A designed minibinder against a bacterial thioredoxin family protein

The target is a thioredoxin family protein from Bacteria, and the sequence used may be one domain of it. The binder is a helical minibinder of 92 residues.

Target sequence: MPEEETGPVIKILGPGCPNCRRLEELVMEVLAELNLAVAVETVKDINEIAAHGVFGTPALIINKEIKVMGKVPGREALKEWLSGLHA
Starting binder sequence: SRLDEAEREMRRMFEKHELMVNRFIEYFVRKGEVDEEEAREYFSSMFESFVYDIPDEELRRVVLENFDEFFERFFREMLEELRRKVRERKNQ

Proteins of this family typically carry out thiol-disulfide exchange through a pair of nearby cysteines. The site studied here includes one cysteine, C17, in a loop with P15 and G16. Around it lie helical residues P18, I46, N47, I49, A50 and A51, a second loop running from G53 to T57, and M69 and G70. Much of this surface is hydrophobic, with F55 as its largest aromatic side chain, while the glycines leave backbone exposed.

The starting binder covered the site mainly with two helices. From helix 2, L19 rested on target A50, M20 reached I46, I49, A50 and F55, and R23, F24 and Y27 gathered around F55. From helix 3, Y42 touched F55 and M69, S45 touched G70, S49 met P15 and T57, Y52 covered C17 and P18, and F50 and D53 lay against I46. H17, in a loop, also touched I46.

Every structure and every ranking below was computed; no experiment stands behind any of them. Each trial changed the incumbent, the best-ranked design up to that point, and a new design replaced it only by ranking higher.

1. Trial 1 made one swap in binder helix 3, S49->T. Predicted binding was essentially unchanged, and the starting design stayed the incumbent. S49 had touched target P15 and formed a hydrogen bond with T57. T49 kept both and added contact with I46. Threonine is serine with one extra methyl group, so the likeliest reading is that so small an addition altered little.

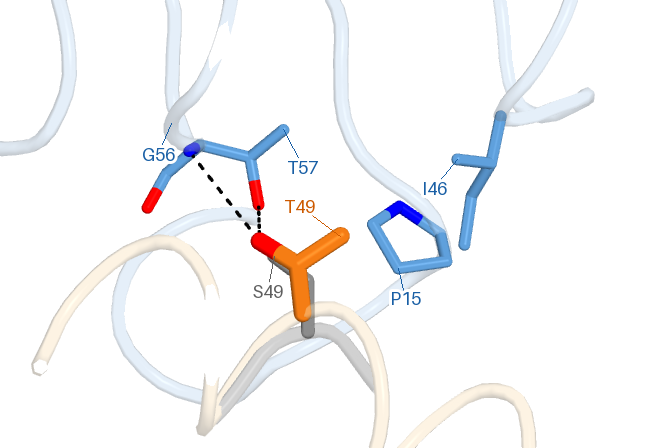
Close-up of S49->T, with the old side chain in gray, the new one in orange and target residues P15, I46, G56 and T57 in blue. Throughout, dashed lines are the polar contacts of just the one model drawn; the text counts only contacts that most of the models share.

2. Trial 2 combined three swaps in helix 3: Y42->Q, S49->T and D53->A. Predicted affinity was far higher, and the triple variant became the incumbent. Q42 kept contact with target F55 but gave up M69. T49 held P15 and T57 and now also bonded to the backbone of T57. A53 still touched I46, without the negative charge that aspartate had placed beside that hydrophobic side chain; losing it may have helped. S49->T alone had made no difference to the starting design, so the gain probably needed one or both of the other swaps, but the trial does not separate them.

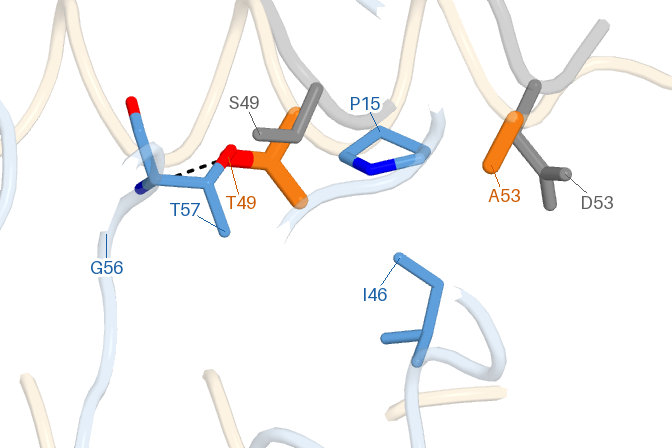
Close-up of S49->T and D53->A, with target residues P15, I46, G56 and T57.

3. Trial 3 swapped T49->Y. The calculation strongly disfavored it, and the incumbent stood. T49 had been in contact with target P15 and T57, with hydrogen bonds to T57. With tyrosine there, the model no longer settled on a reliable placement of the binder, so there are no new contacts to interpret. Tyrosine is much larger than threonine, and a lack of room is a reasonable inference.

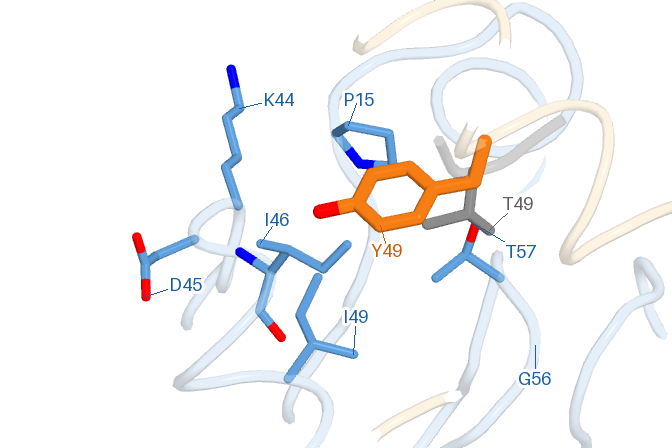
Close-up of T49->Y, with target residues P15, K44, D45, I46, I49, G56 and T57.

4. Trial 4 brought together H17->L in the loop before helix 2 and S45->G and T49->N in helix 3. The variant scored far below the incumbent, which was kept. Before the change, H17 touched target I46, S45 bonded to the backbone of T57, and T49 held P15 and T57. Afterwards the predicted complex was too uncertain for any of the three contacts to be read. Glycine has no side chain with which to replace serine's hydrogen bond, which may have contributed, but the blame cannot be divided among the swaps.

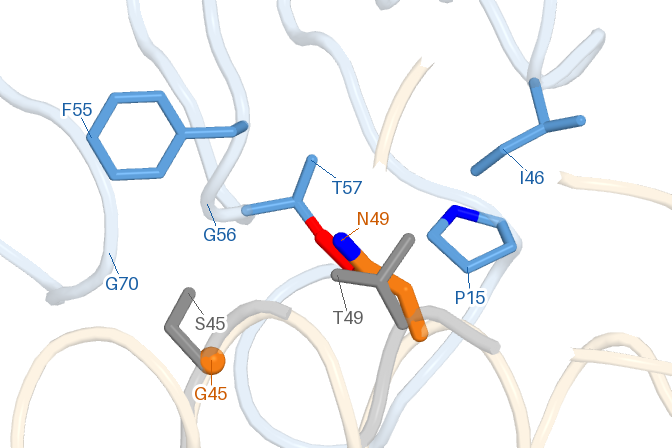
Close-up of T49->N and S45->G, with target residues P15, I46, F55, G56, T57 and G70.

5. Trial 5 joined K16->L in helix 1, L19->I in helix 2 and M46->V in helix 3. Predicted affinity was lower, and the incumbent was retained. K16 had only grazed target N47; L16 formed a hydrogen bond to N47 through its own backbone. V46 settled against F55, where M46 had made slight contact with F55 and G56. I19 kept A50 but lost A51. That lost hydrophobic contact is one possible cause, though the trial does not isolate it.

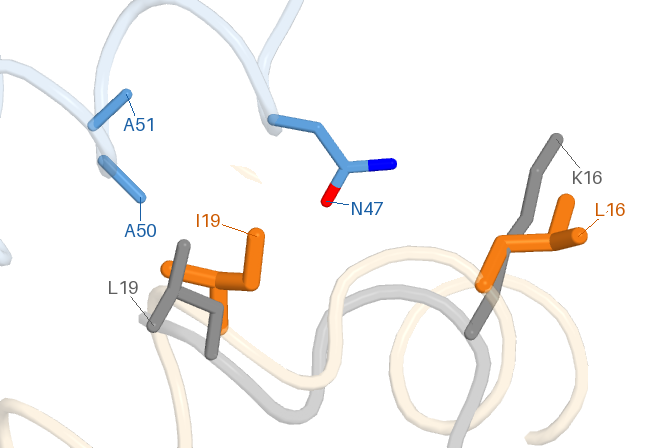
Close-up of L19->I and K16->L, with target residues N47, A50 and A51.

6. Trial 6 tested position 19 by itself, with L19->S. The swap was predicted to impair binding, and L19 stayed. Leucine had covered target A50 and A51. Serine lost both contacts and formed a hydrogen bond with N47 instead. The inference is that one polar contact did not make up for the hydrophobic surface given up against the two alanines.

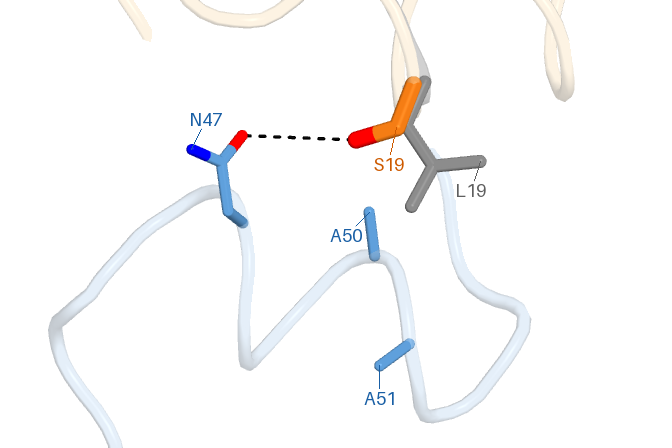
Close-up of L19->S, with target residues N47, A50 and A51.

7. Trial 7 made three swaps, L19->Y and F24->Y in helix 2 and Q42->D in helix 3. The combination ranked far below the incumbent and was dropped. Y19 still touched target A50 but no longer A51, while Y24 and D42 both kept F55. Elsewhere, Y52 gained contact with P15, M20 lost I46, and R23 lost its hydrogen bond to the backbone of A50. The swaps place extra polar groups, and at position 42 a negative charge, near a largely hydrophobic surface. That may be part of the reason, but no single swap can be held responsible.

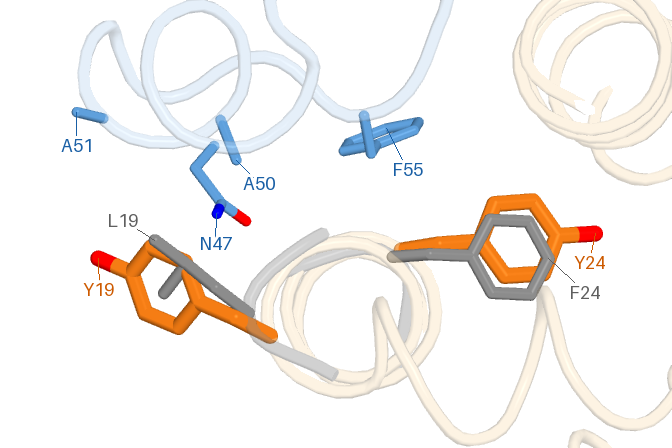
Close-up of L19->Y and F24->Y, with target residues N47, A50, A51 and F55.

8. Trial 8 swapped S45->N in helix 3. Predicted binding was improved, and N45 entered the incumbent. S45 had bonded to the backbone of target T57; N45 instead lay against G70. The contacts do not fully explain the gain, since a hydrogen bond disappeared. Asparagine is larger than serine, and its added reach toward G70 may have been useful.

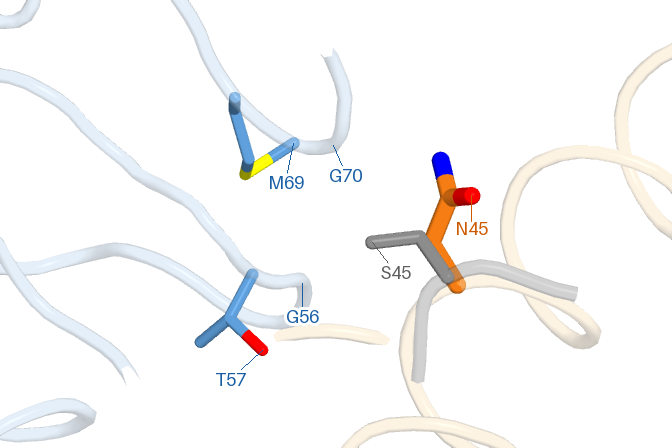
Close-up of S45->N, with target residues G56, T57, M69 and G70.

9. Trial 9 joined K16->F in helix 1, R23->L in helix 2 and N45->A in helix 3. The calculation found no meaningful difference, and the incumbent was unchanged. F16, like K16, made only slight contact with target N47. L23 gave up arginine's hydrogen bond to the backbone of A50 but touched A50, G53 and F55. A45 kept G70. Hydrophobic contact at position 23 may have made up for the lost hydrogen bond, although effects of the three swaps could also have cancelled out.

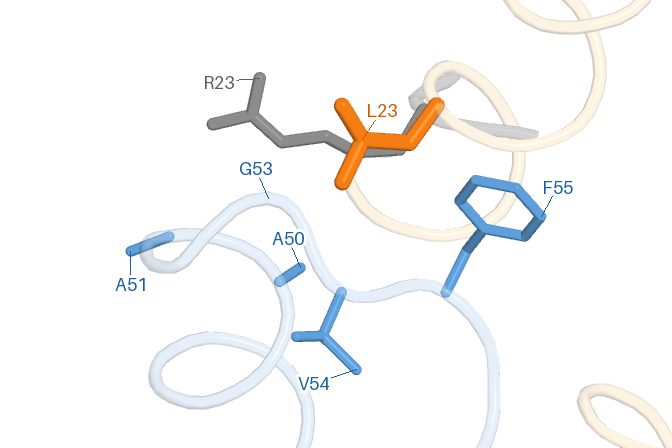
Close-up of R23->L, with target residues A50, A51, G53, V54 and F55.

10. Trial 10 returned to position 19 with L19->H. Predicted affinity was much lower, and leucine was kept. L19 had covered target A50 and A51; H19 touched only A50. Histidine is more polar than leucine, so a poorer match to the two alanines is a fair inference.

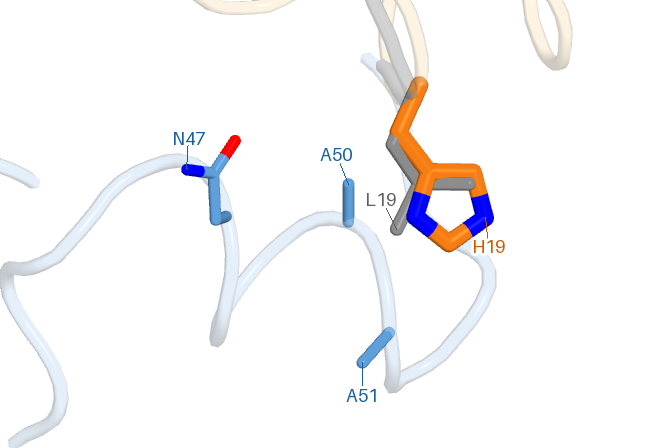
Close-up of L19->H, with target residues N47, A50 and A51.

11. Trial 11 swapped K16->E in helix 1, replacing a positive charge with a negative one. Predicted binding stayed level, and K16 remained in the incumbent. Both side chains made only marginal contact with target N47. So slight a contact probably explains why even a reversal of charge had no visible effect.

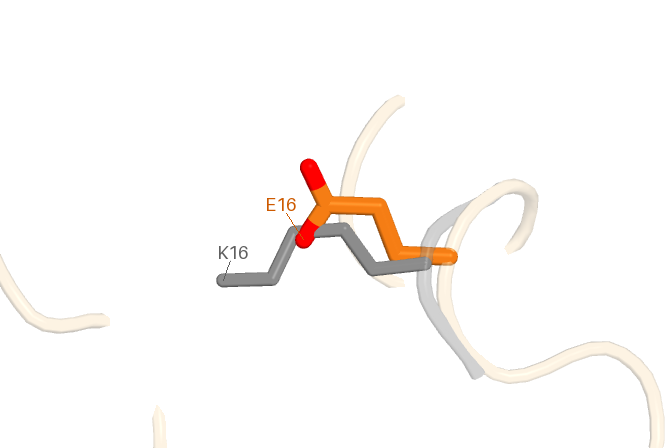
Close-up of K16->E, where no target residue is close enough to be drawn.

12. Trial 12 swapped Y27->H in helix 2. The variant scored level with the incumbent, which was not replaced. Y27 lay against target F55, and H27 did the same. Both side chains are aromatic, which may be why one could stand in for the other.

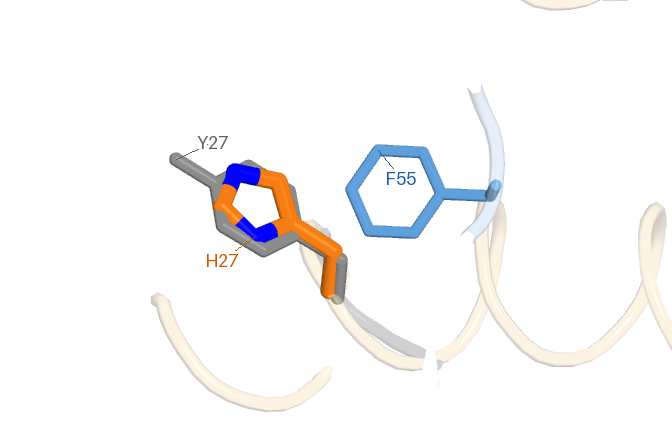
Close-up of Y27->H, with target residue F55.

13. Trial 13 swapped R23->E in helix 2. No clear change in predicted affinity followed, and R23 was retained. Arginine had bonded to the backbone of target A50 and touched G53 and F55, whereas glutamate kept only F55. The prediction therefore did not depend visibly on arginine's charge or its hydrogen bond. Contact with F55, common to both versions, may be the more important part.

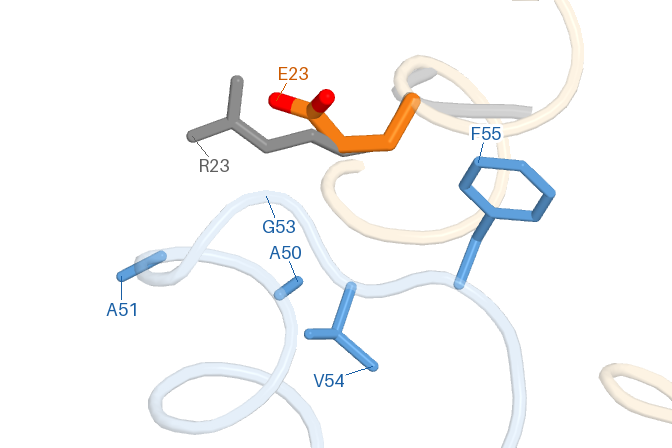
Close-up of R23->E, with target residues A50, A51, G53, V54 and F55.

14. Trial 14 swapped M20->L in helix 2. This was strongly disfavored by the calculation, and M20 stayed. Methionine had touched target I46, I49, A50 and F55; leucine kept all but I49. H17 gained a hydrogen bond with N47, which did not rescue the ranking. Both side chains are hydrophobic, so the difference probably lies in shape: methionine is longer and unbranched, and it reached one more residue.

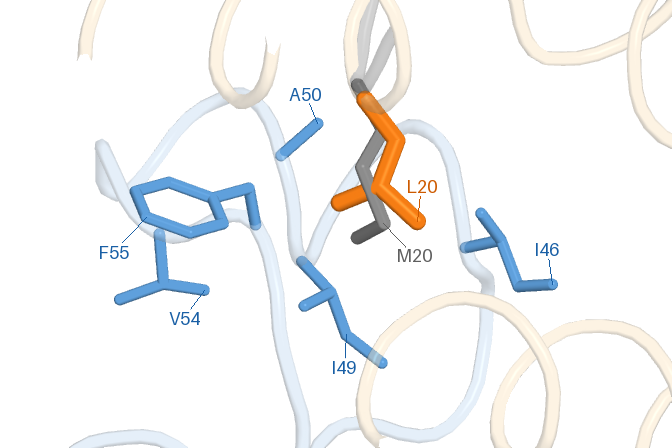
Close-up of M20->L, with target residues I46, I49, A50, V54 and F55.

15. Trial 15 swapped F71->M in helix 4. The variant scored above the incumbent and replaced it. Neither F71 nor M71 made steady contact with the target. Elsewhere, N45 added contact with target G56 and hydrogen bonds to the backbone of T57 and G70. An indirect effect, passed through the binder's own packing, is possible, but the contacts do not establish it.

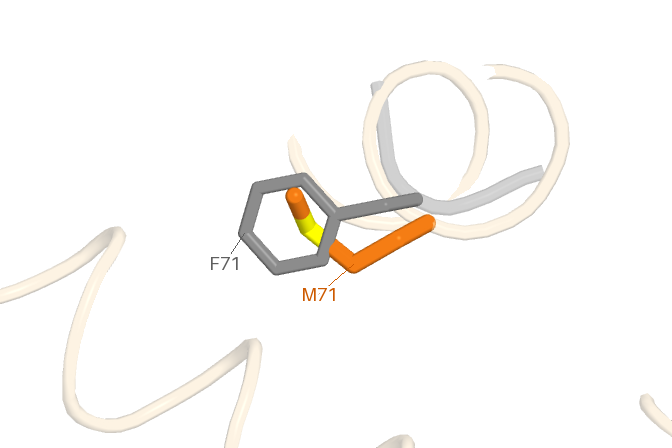
Close-up of F71->M, where no target residue is close enough to be drawn.

16. Trial 16 swapped A53->Y in helix 3. Predicted binding was about the same, so the incumbent kept A53. Alanine had touched target I46. Tyrosine touched I46 and P15 and bonded to the backbone of K44, while M46 gained F55. Meanwhile N45 lost G56 and its hydrogen bonds to the backbone of T57 and G70. The gains and losses may simply have balanced.

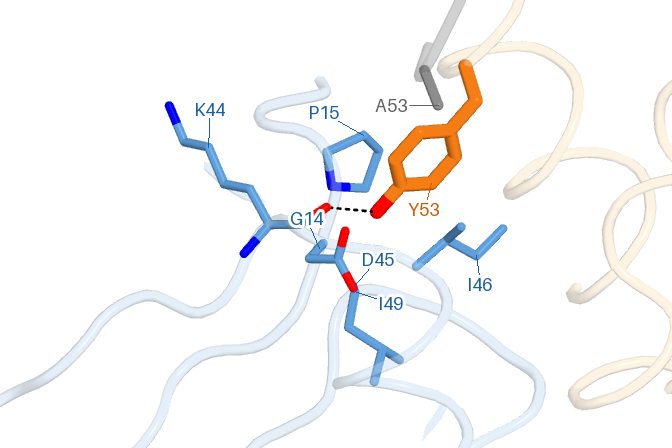
Close-up of A53->Y, with target residues G14, P15, K44, D45, I46 and I49.

17. Trial 17 swapped N45->V in helix 3. The two designs were predicted to bind about equally well, and N45 was kept. Valine still touched target G56 and G70 but lost asparagine's hydrogen bonds to the backbone of T57 and G70. M46 gained F55, and Y52 lost P15. Valine's hydrophobic contact may have offset the missing hydrogen bonds, which do not look indispensable here.

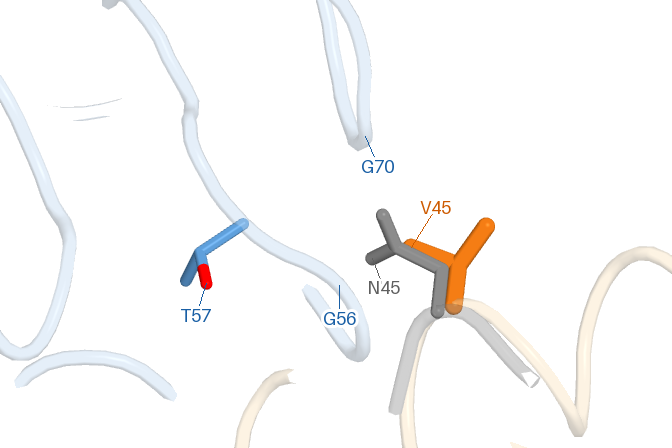
Close-up of N45->V, with target residues G56, T57 and G70.

18. Trial 18 swapped A53->P in helix 3. The ranking barely moved, and A53 stayed in place. Proline kept contact with target I46 and added P15, while T49 lost its hydrogen bond to the backbone of T57. As at the previous swap here, a gain and a loss may have offset each other. Proline often disrupts helices, so a level binding prediction should not be taken as evidence that the binder would fold equally well.

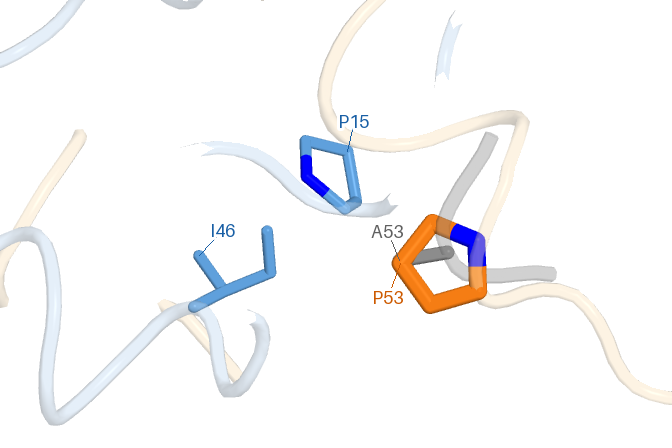
Close-up of A53->P, with target residues P15 and I46.

The overall best was the incumbent set in trial 15. It differs from the starting design by Y42->Q, S45->N, S49->T, D53->A and F71->M, and its predicted affinity is far higher.

Final binder sequence: SRLDEAEREMRRMFEKHELMVNRFIEYFVRKGEVDEEEAREQFSNMFETFVYAIPDEELRRVVLENFDEFMERFFREMLEELRRKVRERKNQ

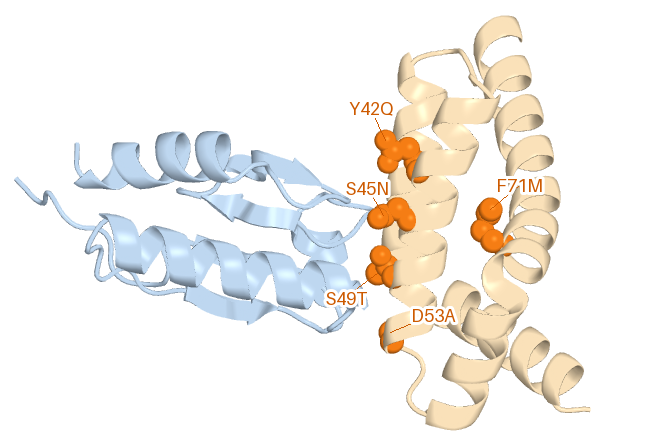
The whole final complex, with the target in pale blue, the binder in pale orange and the side chains that differ from the start as orange spheres.

What the predictions favor for this target is, first, a close hydrophobic fit from helix 2. Position 19 wants leucine against target A50 and A51: serine and histidine each ranked lower on their own, and isoleucine and tyrosine appeared only in combinations that also ranked lower. Position 20 wants methionine, which spans I46, I49, A50 and F55; even leucine cost a great deal. Around F55, position 27 accepted either of two aromatic side chains, while position 23 accepted arginine or glutamate, and leucine as part of a neutral combination. F24 also touches F55, but it was never tested alone.

On helix 3, position 49 favors a small side chain with a hydroxyl group beside P15 and T57. Serine and threonine were equivalent in the starting design, tyrosine was strongly disfavored, and asparagine was tried only in a losing combination. At position 45, asparagine improved on serine, yet valine later matched it, so contact with G56 and G70 may count for as much as hydrogen bonding. Position 53 tolerated alanine, tyrosine and proline beside I46. Replacing aspartate there came with the largest gain, but alongside Y42->Q, so neither swap can claim it. F50 and Y52 also contribute contacts, on I46 and around P15, C17 and P18, but neither was varied.

The things to avoid are polar replacements at position 19, a large aromatic at position 49, and the assumption that similar hydrophobic side chains are interchangeable at position 20. Changes at the rim, such as K16->E, offered little. F71->M is a reminder that a residue without steady target contact can still shift the prediction, for reasons the contacts leave open.